Nanobody mutations against a DUF448 protein

The target is a DUF448 domain-containing protein from Actinomycetota, possibly one domain of it: MAKTKSPAQRTCIGCREVKPKKHLIRIVRTPERDIIVDPTGKANGRGAYVCPSRACLTAATKSGRLAKALDTEIAKETLERIIDDVQVLLGDKGTK

The starting binder is a 112-residue nanobody: EVQLVESGGGLVQAGGSLRLSCVASGIIDDIDLMAWYRQPPGNERDWVATIWYPYTNYADSVKGRFTVSRDNAKNTLYLQMNSLEPEDTATYYCWDIIRKIWGQGTLVTVSS

This is the structural model for those sequences.
Amino acid sequence: MAKTKSPAQRTCIGCREVKPKKHLIRIVRTPERDIIVDPTGKANGRGAYVCPSRACLTAATKSGRLAKALDTEIAKETLERIIDDVQVLLGDKGTK
Amino acid sequence: EVQLVESGGGLVQAGGSLRLSCVASGIIDDIDLMAWYRQPPGNERDWVATIWYPYTNYADSVKGRFTVSRDNAKNTLYLQMNSLEPEDTATYYCWDIIRKIWGQGTLVTVSS
Repeated sequence: MAKTKSPAQRTCIGCREVKPKKHLIRIVRTPERDIIVDPTGKANGRGAYVCPSRACLTAATKSGRLAKALDTEIAKETLERIIDDVQVLLGDKGTK
Repeated sequence: EVQLVESGGGLVQAGGSLRLSCVASGIIDDIDLMAWYRQPPGNERDWVATIWYPYTNYADSVKGRFTVSRDNAKNTLYLQMNSLEPEDTATYYCWDIIRKIWGQGTLVTVSS
């Protein structure tokens, strides 16, 4: 007997609210131990999710929340790159 | 292949309103992450608004006057522009952030 699957939901590590997965930015630790921003949700690895807002991104990248969610230490340079990549994605920096 | 086609531009008096549309065609599931940009005459292309439903973000110069929205069933992105000023004169482009595809643009001219 096939089970009916619930809609995919995840907790934003910024505001701690449960939201549909497709409404959140996925940040992933790949099997190769790289940490990347994954806007399509297709990359392999352990994911952490954050609302596409400055407030939630700021909260998620302070106090070690992202490192805890991805179960890995994250160098300061890597956090800065992730913040920059999200800002480009959301239009805070030019894309052209 | 995905193509983006903007429409709804035109000539409008200052204080007026326009609604721009951007229709995505081709093989596409949903319009997940989209933006509007504009290029004033003789200037570089500037970011206007981004939508990742239901989240939106706007350039400071358009906050409170412009609203981005979408209709998933029609694969259409909208930009409602109210309280238009002459400085809003530009060619407006939609941008598919994931696929990195620009539309051809629609010209908006705001006269004083």

Residues are numbered sequentially along each chain, not by an antibody scheme. All structures and binding changes here come from a structure prediction model, and none is measured.

The site joins several stretches of the target. On one side, helical Lys22 and His23 lead into a strand at Ile25, with loop residues Pro39, Thr40 and Pro52 nearby. On the other, a helix ends in Leu89 and Leu90 and runs into a loop through Gly91, Asp92 and Thr95. The starting nanobody meets this surface with CDR2, a little of CDR3, and framework residues Tyr37, Trp47 and Trp102. Each round mutates the current lead, initially this starting design, and is compared with it.

1. Y53F leaves predicted binding about the same. The nanobody's Tyr53, in CDR2, rests against target His23, and phenylalanine keeps that contact. The hydroxyl appears to contribute little, and the mutation is not kept.

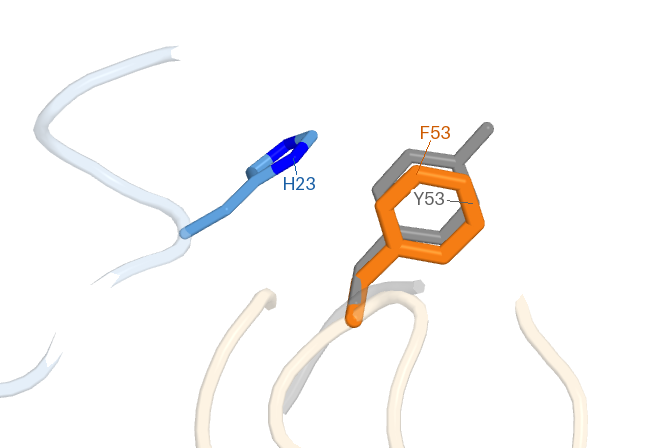
Y53F beside target His23, with the old side chain in gray, the new one in orange and the target in blue. Dashes in these pictures mark polar contacts in a single prediction; some don't hold up in repeat predictions, and the text doesn't count them.

2. P54E + Y55W is predicted to bind more weakly. In the lead's CDR2, Pro54 lies against target His23, while Tyr55 hydrogen-bonds to target Lys19 and packs against target Cys51 and Pro52. The variant cannot be placed reliably, so its contacts are unknown. Tryptophan may be too bulky and lacks the hydroxyl, but the two mutations cannot be separated here.

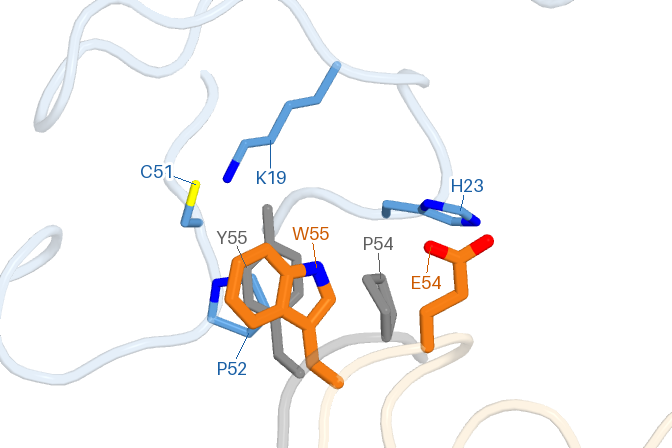
P54E + Y55W with target Lys19, His23, Cys51 and Pro52.

3. T50G comes out far behind in the prediction. The nanobody's Thr50, also in CDR2, both packs against target Leu90 and hydrogen-bonds to its backbone. Glycine has no side chain for either job and makes the chain more flexible, which may be why no convincing complex emerges.

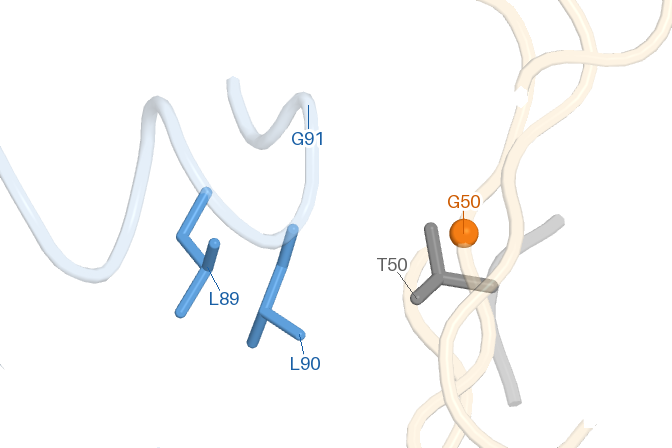
T50G with target Leu89, Leu90 and Gly91.

4. With T50Y, predicted binding is again much weaker, and the binding mode is uncertain. Tyrosine has a hydroxyl, but carries it at the far end of a large ring. It probably cannot reach the target's Leu90 backbone as threonine does without pushing the proteins apart.

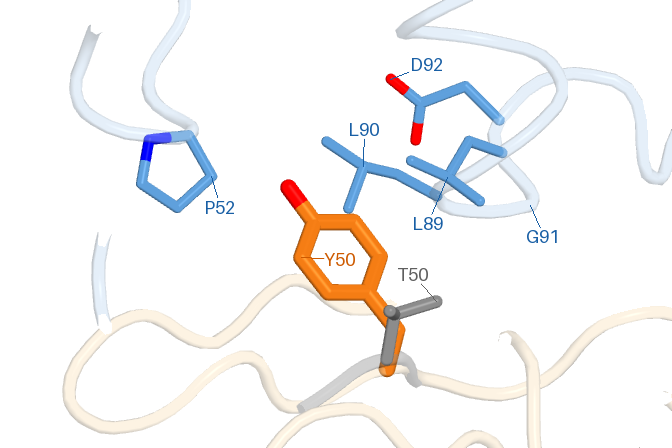
T50Y with target Pro52, Leu89, Leu90, Gly91 and Asp92.

5. I97L falls behind in the prediction. The nanobody's Ile97, in CDR3, only grazes target Leu89, and the leucine variant has no dependable pose. So light a contact does not explain the loss; moving the side chain's branch point might affect how the loop sits.

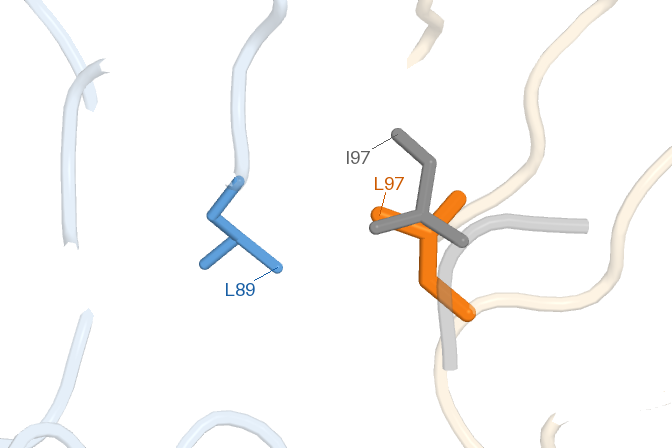
I97L beside target Leu89.

6. W52L + Y53L is predicted to bind far more weakly. Trp52 of CDR2 spreads across target His23, Leu24, Ile25, Pro39 and Pro52, and hydrogen-bonds to the backbone of target Lys22. Leucine offers neither that broad face nor a hydrogen-bond donor, and the model no longer settles on a complex. Losing the indole is the likelier cause, although the nanobody's Tyr53 ring, which lies on target His23, goes at the same time.

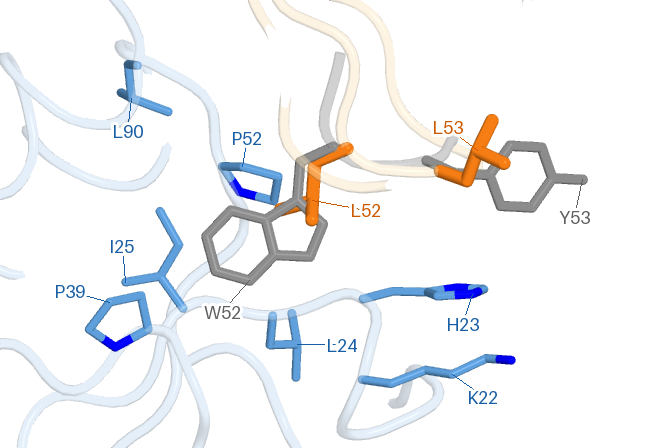
W52L + Y53L with target Lys22, His23, Leu24, Ile25, Pro39, Pro52 and Leu90.

7. T50I ends up well behind the current lead in the prediction, with no trustworthy pose. Isoleucine keeps threonine's branched shape but replaces the hydroxyl with a somewhat larger hydrocarbon group. This suggests that shape alone is not enough next to target Leu90, and that the backbone hydrogen bond, the small size or both are needed.

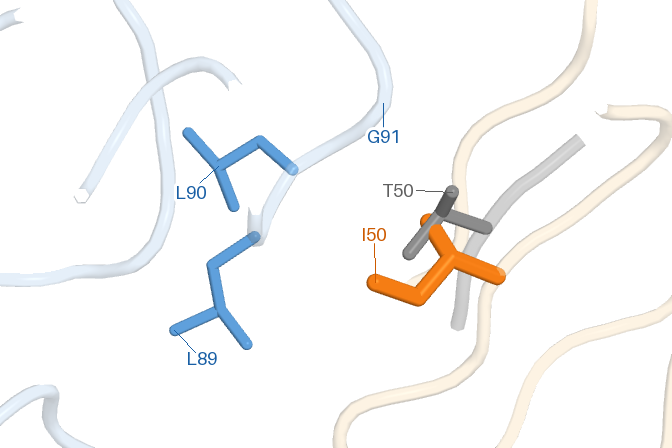
T50I with target Leu89, Leu90 and Gly91.

8. L33Y + P54E is predicted to bind much more tightly and becomes the current lead. In CDR1, Leu33 only brushes target Leu89, whereas Tyr33 reaches the backbone of target Lys22 and hydrogen-bonds to it. In CDR2, Glu54 touches target His23 more lightly than the proline does. The neighbors adjust too: the nanobody's Tyr53 gains packing against target Pro20 and Lys22, while its Trp52 gives up the Lys22 hydrogen bond and its contacts with target Leu24 and Pro39. Tyr33 may provide a better anchor, and removing proline may let CDR2 resettle, but the gain belongs to the pair.

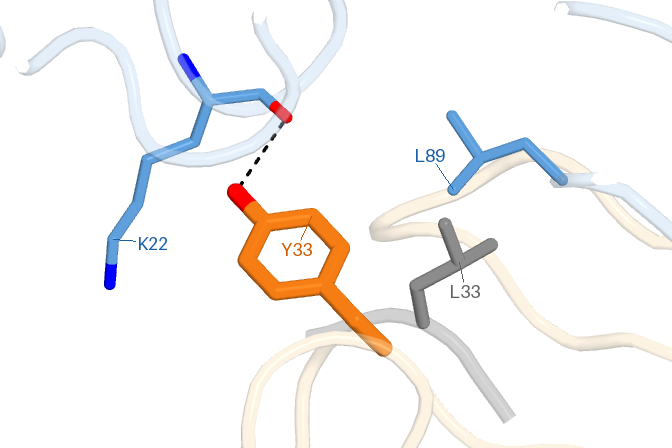
L33Y with target Lys22 and Leu89.

9. Y55H weakens predicted binding. In the current lead, Tyr55 of CDR2 packs against target Pro52 and Leu90. Histidine stays on that proline and adds a hydrogen bond to its backbone, but loses the leucine. Elsewhere, the nanobody's Glu54 gains packing on target His23, its Tyr53 leaves target Pro20, and its Asp30 and Asp32 lose their salt bridges to target Lys22. A smaller, more polar ring seems to suit this nonpolar patch less well, and the new hydrogen bond does not make up for the losses.

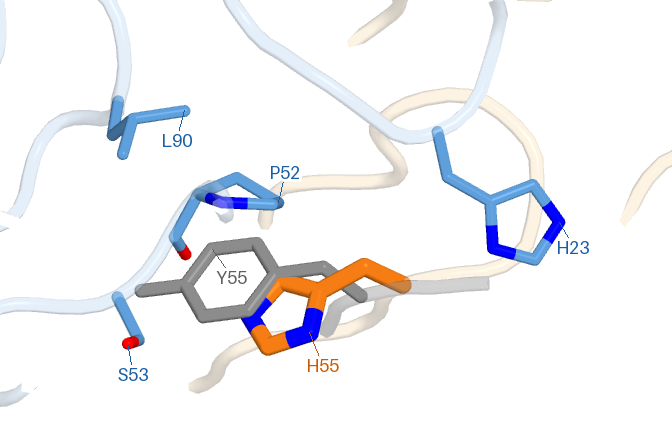
Y55H with target His23, Pro52, Ser53 and Leu90.

10. For T50M, the prediction is much weaker binding. Methionine still packs against target Leu90, but the backbone hydrogen bond is gone. The nanobody's Trp47, Trp52 and Tyr53 also lose contact with target Asp92, Leu90 and Pro20, respectively. Together with the glycine, tyrosine and isoleucine results, this implies that position 50 needs a short side chain with a hydroxyl close to its base.

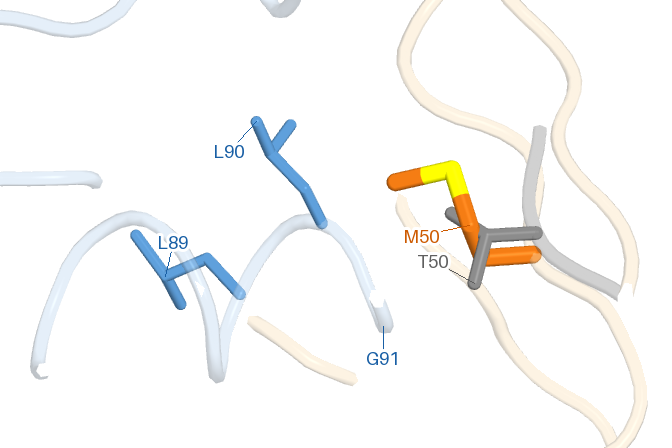
T50M with target Leu89, Leu90 and Gly91.

11. W52Y + Y53H trails the current lead by a wide margin in the prediction. By now the nanobody's Trp52 lies against target Ile25, Pro52, Leu89 and Leu90, and its Tyr53 against target Pro20, Lys22 and His23. Both replacements are aromatic but smaller, and the variant has no well-defined pose. Tyrosine plausibly cannot cover the hydrophobic surface that tryptophan spans, though histidine may share the blame.

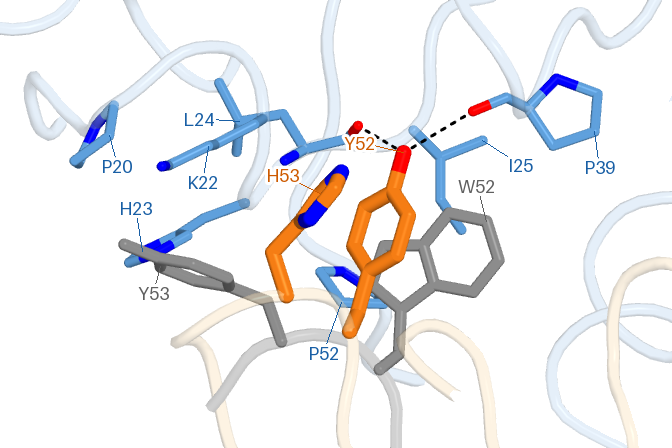
W52Y + Y53H with target Pro20, Lys22, His23, Leu24, Ile25, Pro39 and Pro52.

12. Y55F + N57K comes out ahead in the prediction, and both mutations are carried forward. Asn57 of CDR2, hydrogen-bonded to target Asp92 at the start, has no stable partner in the current lead. Lys57 packs against that aspartate and forms a salt bridge with it. Phe55 keeps the contact with target Pro52 and exchanges target Leu90 for Ser53. A long, positive side chain opposite an acid is an appealing explanation, but the less polar ring could contribute as well.

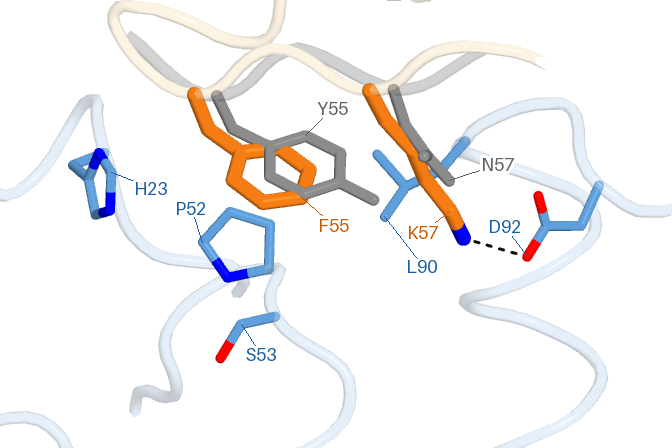
Y55F + N57K with target His23, Pro52, Ser53, Leu90 and Asp92.

13. E54Y + K57M is expected to bind more weakly. Met57 packs against target Leu90 in place of lysine's salt bridge to target Asp92. Tyr54 merely skims target Pro20 and His23, adding little to glutamate's light touch on the histidine. The nanobody's Asp32 also loses its salt bridge to target Lys22. The extra nonpolar surface apparently does not repay the lost charge pairs, though neither mutation can be singled out.

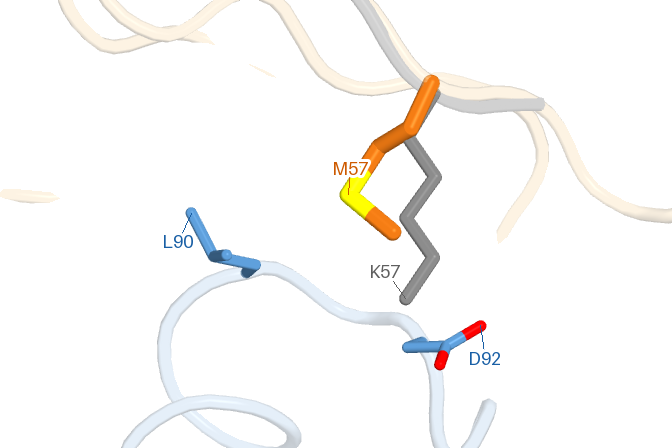
K57M with target Leu90 and Asp92.

14. Y53V is predicted to bind more tightly, giving a new current lead. Valine keeps the packing against target Lys22 and His23 but no longer reaches target Pro20. The nanobody's Glu54 now packs against His23, while its Asp30 loses the salt bridge to Lys22. The ring at position 53 is therefore dispensable, and a compact side chain may let the CDR2 turn sit closer to the histidine.

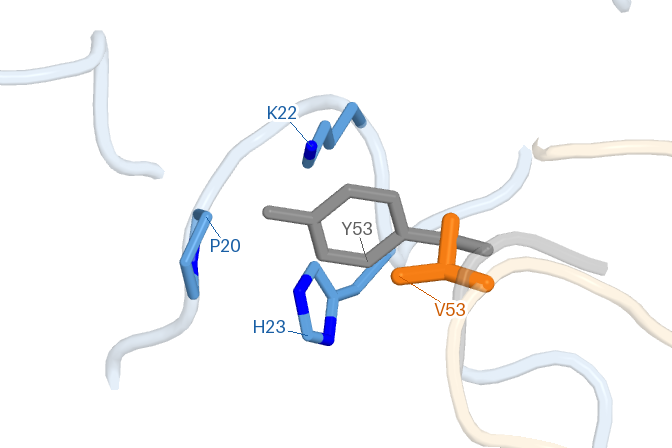
Y53V with target Pro20, Lys22 and His23.

15. E54P drops far behind in the prediction. It restores the starting proline in place of a glutamate that packs against target His23, and the complex can no longer be modelled with confidence. This isolates position 54: in this background, glutamate is strongly preferred. Proline also contacts His23 in the starting design, so its rigid backbone or lack of charge may be what fits poorly with the altered loop.

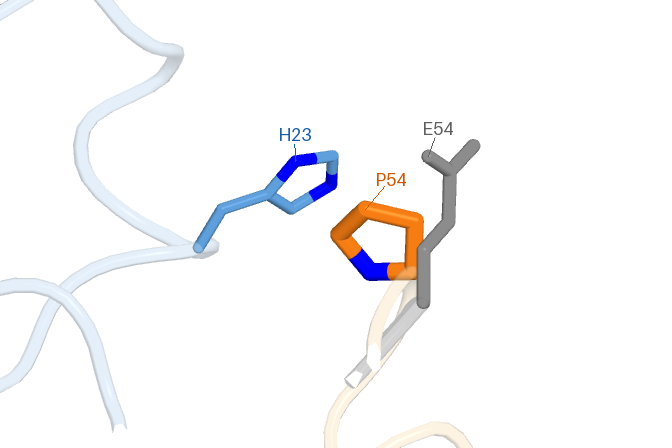
E54P beside target His23.

16. V53K + F55H is predicted to bind much more weakly, and its placement is unreliable. The nanobody's Val53 lies against target Lys22 and His23, so lysine would bring a positive charge to an already basic patch. Its Phe55 lies against target Pro52 and Ser53, at a position where histidine alone lowered predicted binding in round 9. Either mutation, or both, could account for the drop.

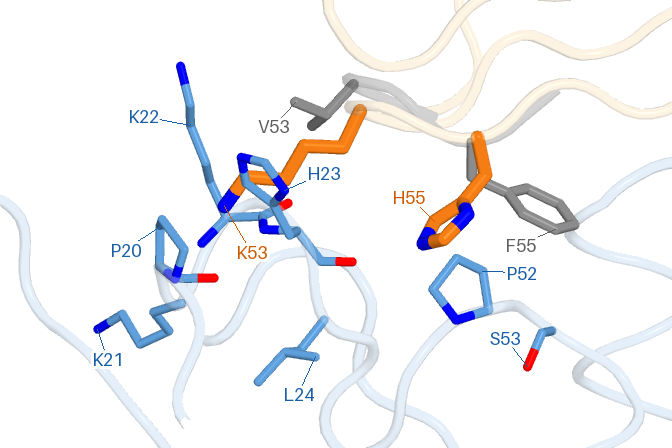
V53K + F55H laid onto the current lead's pose, with target Pro20, Lys21, Lys22, His23, Leu24, Pro52 and Ser53.

The best design is the round 14 lead, which carries L33Y + Y53V + P54E + Y55F + N57K. It has a confidently modelled interface and is predicted to bind far more tightly than the starting nanobody.

Its sequence is: EVQLVESGGGLVQAGGSLRLSCVASGIIDDIDYMAWYRQPPGNERDWVATIWVEFTKYADSVKGRFTVSRDNAKNTLYLQMNSLEPEDTATYYCWDIIRKIWGQGTLVTVSS

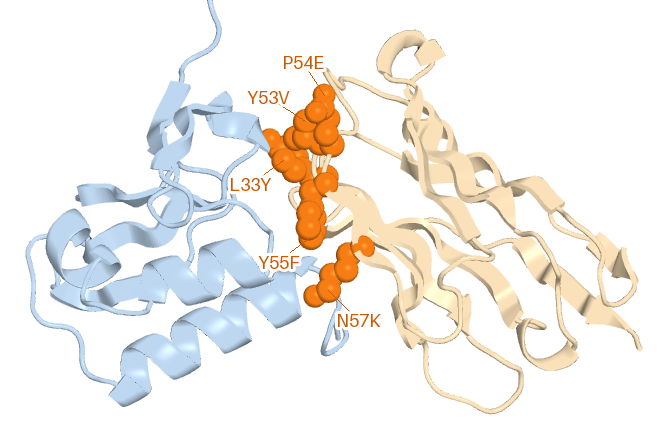
The final complex, with the target in pale blue, the nanobody in pale orange and the side chains that differ from the start as orange spheres.

The predictions favor a binder centered on Thr50 and Trp52. The threonine supplies a short hydroxyl-bearing side chain for the target's Leu90 backbone. The tryptophan covers target Ile25, Pro52, Leu89 and Leu90 and, in the final model, hydrogen-bonds to the backbone of target His23. The nanobody's Trp47 on target Gly91 and Asp92, Tyr37 at target Thr95, and Ile97 and Ile98 on target Leu89 and Pro39 complete this core.

Around it, the favored side chains complement the target's charges. The basic Lys22 and His23 patch is met by the nanobody's Asp32, a hydrogen-bonding Tyr33, a compact nonpolar Val53 and Glu54. Target Pro52 is met by a nonpolar ring at position 55, and target Asp92 by lysine at 57, although the choices at 33, 55 and 57 advanced only in pairs. The predictions argue against replacing Thr50, putting leucine at 97 or histidine at 55, and restoring proline at 54 in the final loop. On the weaker evidence of paired mutations, they also disfavor shrinking Trp52, lysine at 53, tryptophan at 55, and trading the charges at 54 and 57 for neutral bulk.